# Reading a minibinder's interface with a Metallosphaera CopG domain protein

The starting design is a 70-residue minibinder with one strand and three helices. It lays the strand alongside a strand of its target, a CopG domain DNA-binding protein from Metallosphaera, and rests its second and third helices against the target's helices.

Starting design: QRRRRFRIEFDLDEFLAVLKSGNPDLFLLFFFEAFDEYEEENGAEDEDDDPAYVSLFAYLFEQYERARRQ

Target: MEIKEFIEGNKKTIILDEDLHRIITFRIDRETNKRLEELSAKLNVTKTKLILNMIMKFLAEDEQRRILILQYPVTINSNSIIGVRVTESLLSMFIEKVPTEYPYTVALRKIVTFYTNDIRENIL

In silico complex, binder last:
Amino acid sequence: MEIKEFIEGNKKTIILDEDLHRIITFRIDRETNKRLEELSAKLNVTKTKLILNMIMKFLAEDEQRRILILQYPVTINSNSIIGVRVTESLLSMFIEKVPTEYPYTVALRKIVTFYTNDIRENIL
Amino acid sequence: QRRRRFRIEFDLDEFLAVLKSGNPDLFLLFFFEAFDEYEEENGAEDEDDDPAYVSLFAYLFEQYERARRQ
């Protein structure tokens, strides 16, 4: 990815080329998906945008917190399939932060379940 | 097949203060505000596809992570 940067006064300008992107899919249980839809309607933000925000928040957590989130219990009754569009750079950063014993779709399930069920509505 | 380009402006002094703080909540707030300003100037033309959103995050987060390691 080529990046051009320059500074004018107190402002920095960057020019970013669009990165390659792909759709990844993962499963969440039906109740979590229902709560995600309720959050989406309440906040007037798409489910996809909420999931991207959860990934971004996870990346910004410290390592101990990330480990705890990845231990969050999830049900085996996964009735909903979620698709999210990500760039290769975001996916690469995400995989770097997830221990290798977790497939990244399993990590996403835990992350989305955690932030959907343990986050009070004013945290997003 | 032409790749889009995203021209994004942000307050450099504020960003440097965020990097110096090492505070992830301040980083996330800065990122969200910077993108809101971008969207206000450029409009929300492509509703479902936010490549500028993800690209801006990746750029700023790389800078934040680099600063935290130093």
């Amino acid at each position: 990815m080529e990046i051009k940067e320059f500074i004018e006064g107190n402002k920095k300008t960057i020019i970013l080329d669009e990165d390659l992107h792909r759709i990844i899919t993962f499963r969440i249980d039906r109740e979590t998906n229902k709560r995600l839809e309720e959050l989406s309607a309440k906040l007037n933000v798409t489910k996809t945008k909420l999931i991207l925000n959860m990934i971004m928040k996870f990346l910004a957590e410290d390592e101990q917190r990330r480990i705890l989130i990845l231990q969050y219990p999830v049900t085996i009754n996964s009735n909903s399939i979620i698709g999210v569009r990500v760039t290769e750079s975001l996916l690469s950063m995400f995989i770097e932060k997830v221990p290798t014993e977790y497939p990244y779709t399993v990590a996403l399930r835990k992350i989305v379940t955690f932030y959907t069920n343990d986050i009070r509505e004013n945290i997003l | 097949q032409r790749r889009r380009r995203f021209r994004i402006e942000f307050d450099l002094d504020e960003f440097l203060a965020v990097l110096k703080s090492g505070n992830p909540d301040l980083f996330l707030l800065f990122f969200f505000e910077a993108f809101d300003e971008y969207e206000e100037e450029n409009g929300a033309e492509d509703e479902d596809d936010d490549p500028a959103y993800v690209s801006l995050f990746a750029y700023l987060f790389e800078q934040y992570e680099r600063a935290r390691r130093q």

The structures and effects on binding described here are a model's plausible guesses, and none has been measured.

The binder's F6, I8 and F10 make backbone hydrogen bonds with the target's L16, I14 and K12. On the helices, the binder's L28, F31, Y53, F57 and F61 cover a patch around the target's M56. Each variant is built on the running best, initially the starting design, and compared with it. Residues below are the binder's unless assigned to the target.

## The strand and its surroundings

Can the R3L/E9L variant out-bind the running best?

Prediction: No, it falls short. L9 packs against the target's K11 and T13, which the strand's E9 only grazed. In the opening loop, L3 loses the arginine's faint contact with the target's E18, and neighbouring R4 loses a hydrogen bond to that residue. The added packing apparently does not cover the losses.

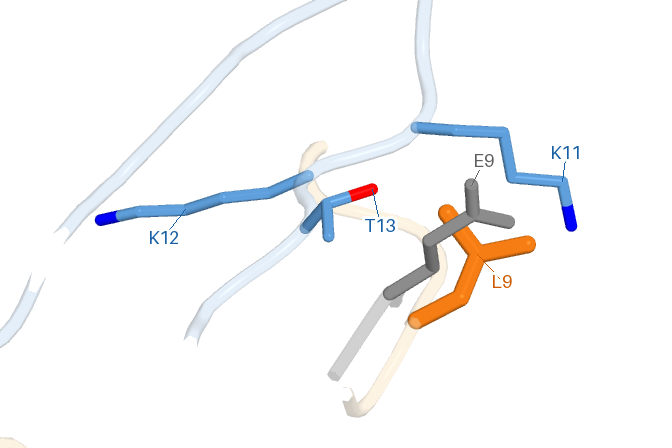
E9L beside the target's K11, K12 and T13, with the old side chain gray, the new one orange and target residues blue. Dashes in these pictures mark polar contacts in a single prediction; the text follows the consensus of the predictions, so the two can differ.

Does F10L/P24I retain less affinity for the target than the running best?

Prediction: Yes, it retains less. L10 keeps the backbone bond to the target's K12 but loses the ring's packing on K12 and I14. In the second helix, I24 touches the target's A60 just as proline did, so the missing ring is the likelier cause.

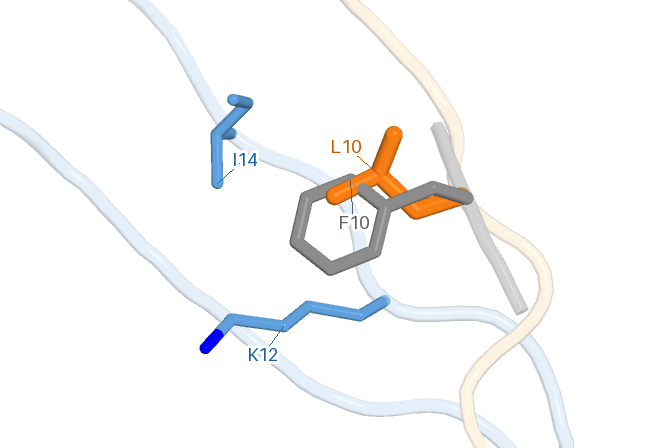
F10L with the target's K12 and I14.

Were the binder to carry F6N/Y53E/R68E, how would it fare against the running best?

Prediction: Likely far worse. N6 preserves strand pairing but no longer packs on the target's L16 and E18. In the third helix, E53 gains a salt bridge to the target's K49 and loses the hydrogen bond to its N53. Position 68 has no steady contact either way. One new charge pair seems a poor exchange for two aromatic rings.

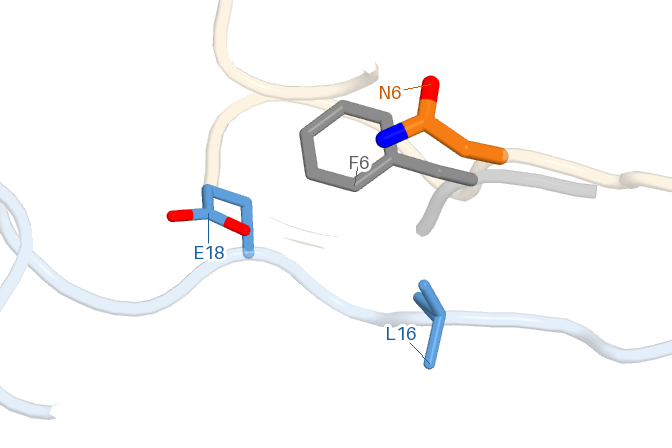
F6N with the target's L16 and E18.

True or false: R5Q/F6D would outperform the running best in binding the target.

Prediction: False, it would underperform. Q5 reduces a salt bridge with the target's D17 to a hydrogen bond. D6 keeps its backbone bond but loses the packing on the target's L16 and E18. An acid is probably ill suited to lying between a leucine and a glutamate.

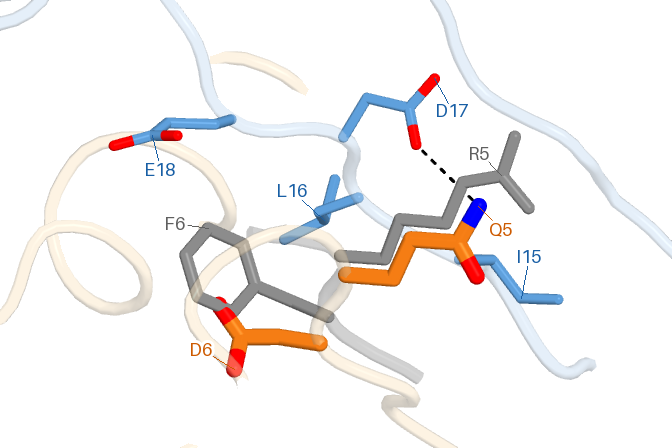
R5Q and F6D with the target's I15, L16, D17 and E18.

## The third helix and the strand

Can D50L/Y53Q/Y59D out-bind the running best?

Prediction: No, it falls far short, and the model cannot place it with confidence. All three mutations lie in the third helix. D50 had no steady contact, but Y53 packed on the target's K49 and M56. Y59 covered the target's I3, E5, I14 and L16 and hydrogen-bonded to its E5 and K12. Losing the tyrosines is a plausible cause, though there is no reliable structure to check.

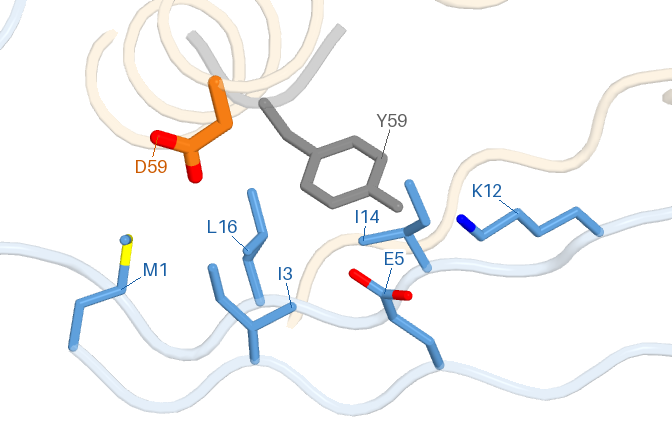
Y59D with the target's I3, E5, K12, I14 and L16.

Does R4K/F10T retain less affinity than the running best?

Prediction: Yes, much less. K4 keeps the backbone pairing with the target's E18 but loses its other contacts there. T10 stays paired yet seems too small to cover the target's K12 and I14, and Y59 loses its hydrogen bond to the target's K12.

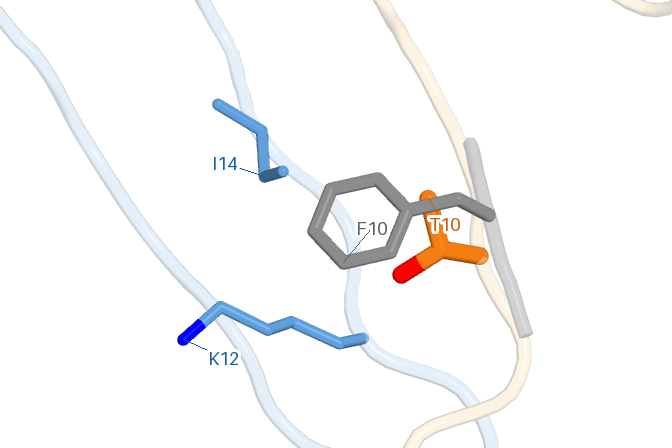
F10T with the target's K12 and I14.

How would a binder carrying D11S/F61I fare against the running best?

Prediction: Likely far worse. At the strand's end, S11 gains a hydrogen bond to the target's N10. I61 still touches the target's M93 but trades its L59 for A60. A branched side chain may fill this site less well than a ring, although the contacts hardly explain so large a drop.

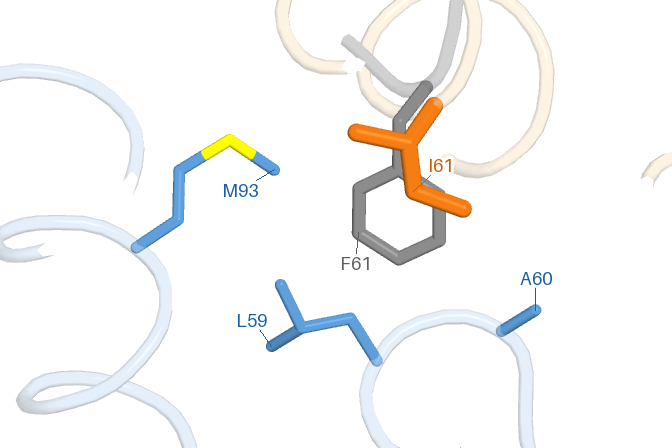
F61I with the target's L59, A60 and M93.

True or false: F10I/F57W/F61L would outperform the running best.

Prediction: False, it would underperform. I10 preserves the phenylalanine's contacts, and L61 adds the target's M56 to its own. The bulkier W57 hydrogen-bonds to the target's N53 but leaves its L59 and L90, while F31 loses the target's M56. The hydrophobic patch may fit less snugly, but no single mutation can be blamed.

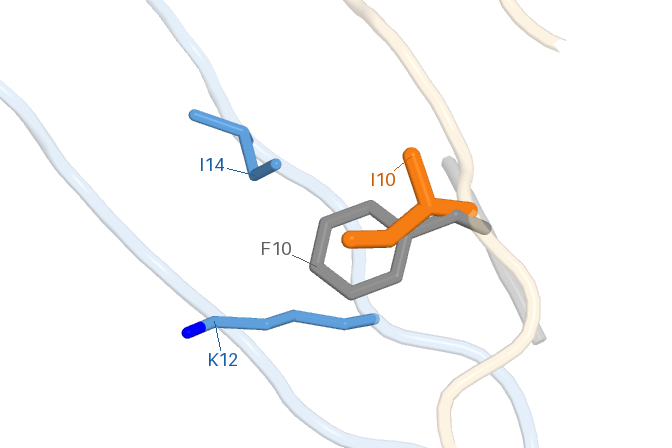
F10I with the target's K12 and I14.

## Around the target's D17, E18 and R85

Can R3H/R5Y/F35W out-bind the running best?

Prediction: No, it roughly ties. Y5 still packs on the target's I15 and replaces the salt bridge to its D17 with packing, which may compensate. Position 3 and, in the second helix, position 35 only skim the target before and after. The starting design remains the running best.

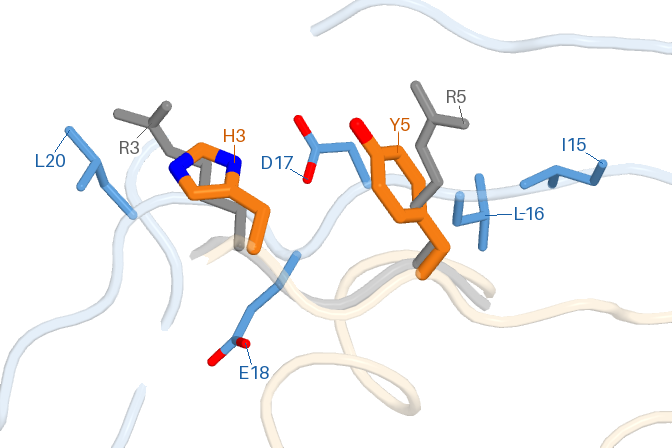
R3H and R5Y with the target's I15, L16, D17, E18 and L20.

Does P51E/R68K retain less affinity than the running best?

Prediction: No, it holds more. Near the start of the third helix, P51 packed on the target's E18. E51 instead packs on the target's H21 and forms a salt bridge with its R85, which seems to outweigh the like charge of E18 nearby. Position 68 still has no steady contact, making P51E the likelier contributor. Both mutations carry forward in the new running best.

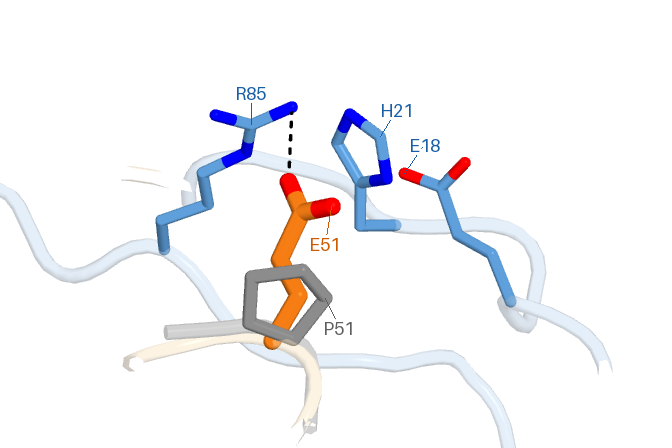
P51E with the target's E18, H21 and R85.

Were the binder to carry P24D/E51K, how would it fare against the running best?

Prediction: Likely far worse. K51 gains a salt bridge with the target's E18 but puts a positive charge beside its R85, suggesting that R85 is the more important charge to complement. D24 still touches the target's A60, yet L28 and F31 each lose a contact, so the second helix may share the blame.

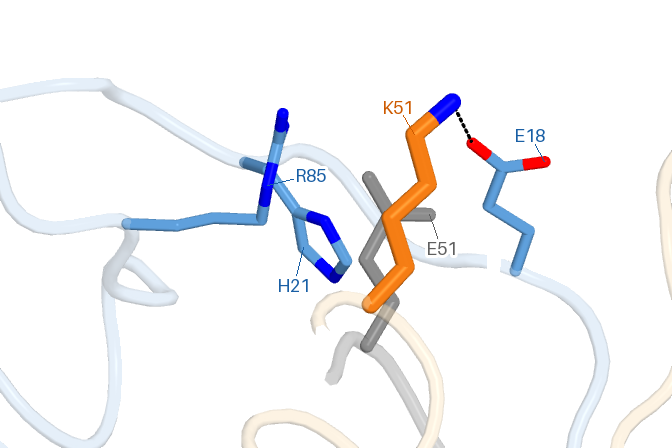
E51K with the target's E18, H21 and R85.

## The second helix and the aromatic side chains

True or false: F6G/F32Y/Y53H would outperform the running best.

Prediction: False, it would underperform badly, with no dependable placement on the target. Glycine removes the side chain that covered the target's L16 and tends to destabilize strands. Histidine replaces the tyrosine that spanned the target's K49, N53 and M56. F32, in the second helix, only brushed the target's N53, so the other two mutations are the stronger suspects.

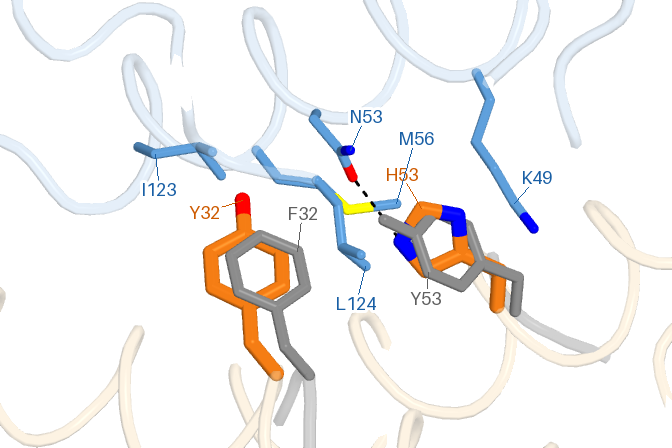
F32Y and Y53H with the target's K49, N53, M56, I123 and L124.

Can F10D/F32V out-bind the running best?

Prediction: No, it falls far short. V32 picks up the target's L124, but D10 loses both packing and backbone pairing with the target's K12. R2 takes over R4's backbone bond to the target's E18, which suggests that the strand slips out of register.

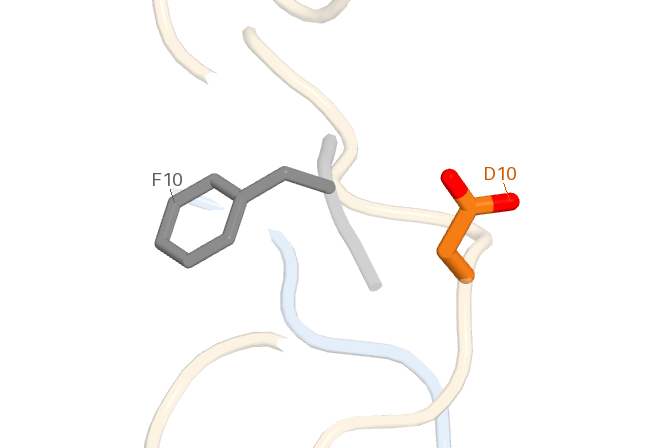
F10D, with the old binder laid onto the new pose and no target residue close enough to draw.

Does R5K/L28W/A58L retain less affinity than the running best?

Prediction: No, it holds more. K5 keeps the salt bridge to the target's D17 and sheds a close approach to its positively charged K4. In the second helix, W28 adds the target's M56 to contacts with its K57 and A60. In the third, L58 reaches the target's S89 and L90 as well as the M93 that alanine touched. Fuller packing and less repulsion could both help, and all three mutations enter the new running best.

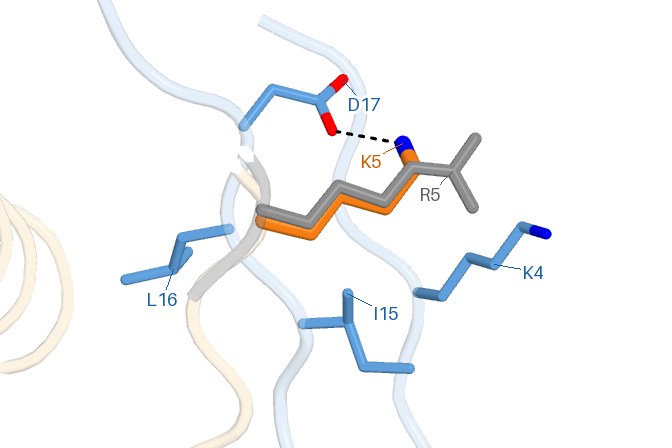
R5K with the target's K4, I15, L16 and D17.

## The edges of the interface

How would a binder carrying R4K/F32L/E37D fare against the running best?

Prediction: Likely worse. R4 now has a salt bridge with the target's E18, which the shorter lysine loses despite having the same charge. In the second helix, L32 only grazes the target's L124, where F32 packed, and D37 loses a faint contact with the target's K11. These conservative changes may each cost some reach.

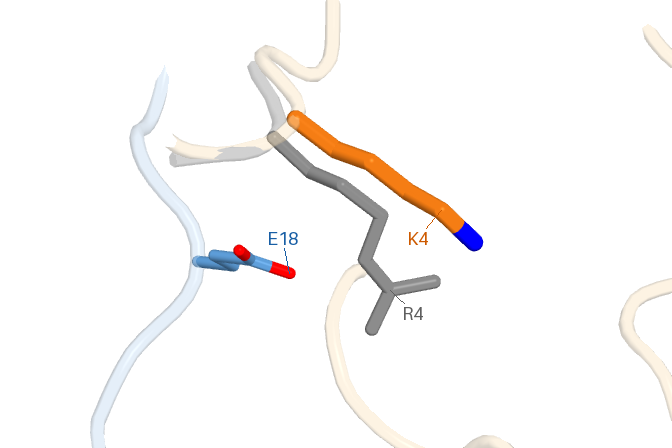
R4K with the target's E18.

True or false: R4K/D13S would outperform the running best.

Prediction: False, it would underperform. In the first helix, S13 hydrogen-bonds to the target's N10, which aspartate scarcely reached. However, K4 again loses the salt bridge to the target's E18, and F6 stops packing on that residue. Every variant with K4 fares worse, hinting that arginine fits better, though the mutation never appears alone.

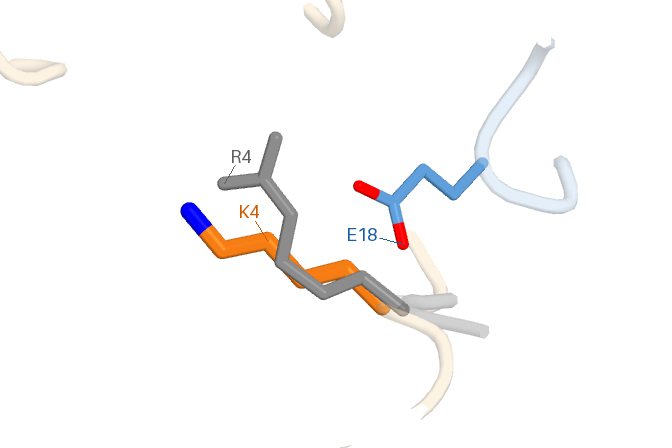
R4K with the target's E18.

Can D13S/D50E out-bind the running best?

Prediction: No, it falls short. S13 again bonds to the target's N10. At the start of the third helix, E50 keeps contact with the target's L52, adds packing on its T48 and hydrogen-bonds to its T46, while E47 loses its contact with that threonine. The contacts, mostly gains, do not explain the decline.

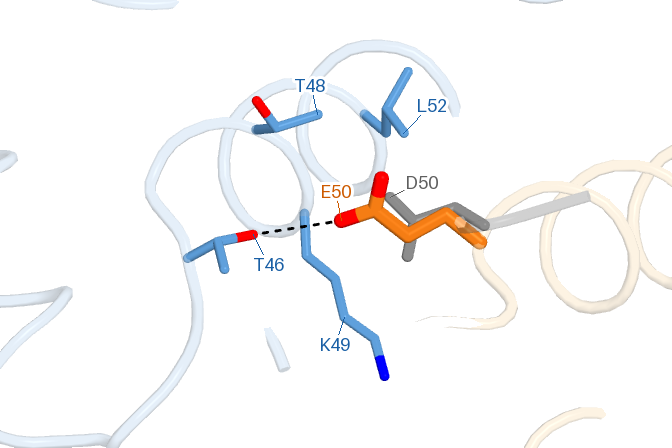
D50E with the target's T46, T48, K49 and L52.

## What the target wants

The best design overall carries R5K/L28W/P51E/A58L/R68K. It is predicted to bind better than the starting design, through a confidently modelled interface.

Final design: QRRRKFRIEFDLDEFLAVLKSGNPDLFWLFFFEAFDEYEEENGAEDEDDDEAYVSLFLYLFEQYERAKRQ

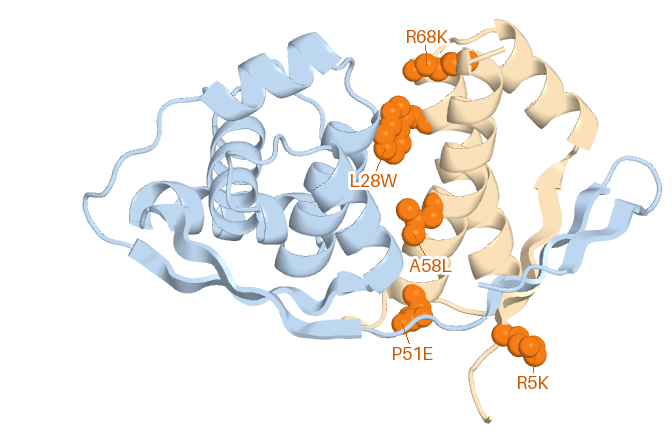
The final complex, with the target pale blue, the binder pale orange and side chains that differ from the start as orange spheres.

Because the mutations come in groups, the preference at any one position is an inference. The predictions favor a strand paired with the target's K12, I14 and L16, with phenylalanines at positions 6 and 10 lying over it. Beside these, R4 and K5 complement the target's acidic E18 and D17.

On the helices, the predictions favor large hydrophobic side chains. W28, F31, F57, L58 and F61 cover the target's M56, L59, A60, L90 and M93, while tyrosines at 53 and 59 combine packing with hydrogen bonds. Glutamate is favored at 51, near the target's H21 and R85, although in the final model it hydrogen-bonds to H21 and no longer bridges to R85.

The predictions disfavor small or polar replacements for the interface's aromatic residues, and lysine at 4 or 51. Extra hydrogen bonds at the rim, such as those from serine to the target's N10, bring no predicted gain in the combinations tried.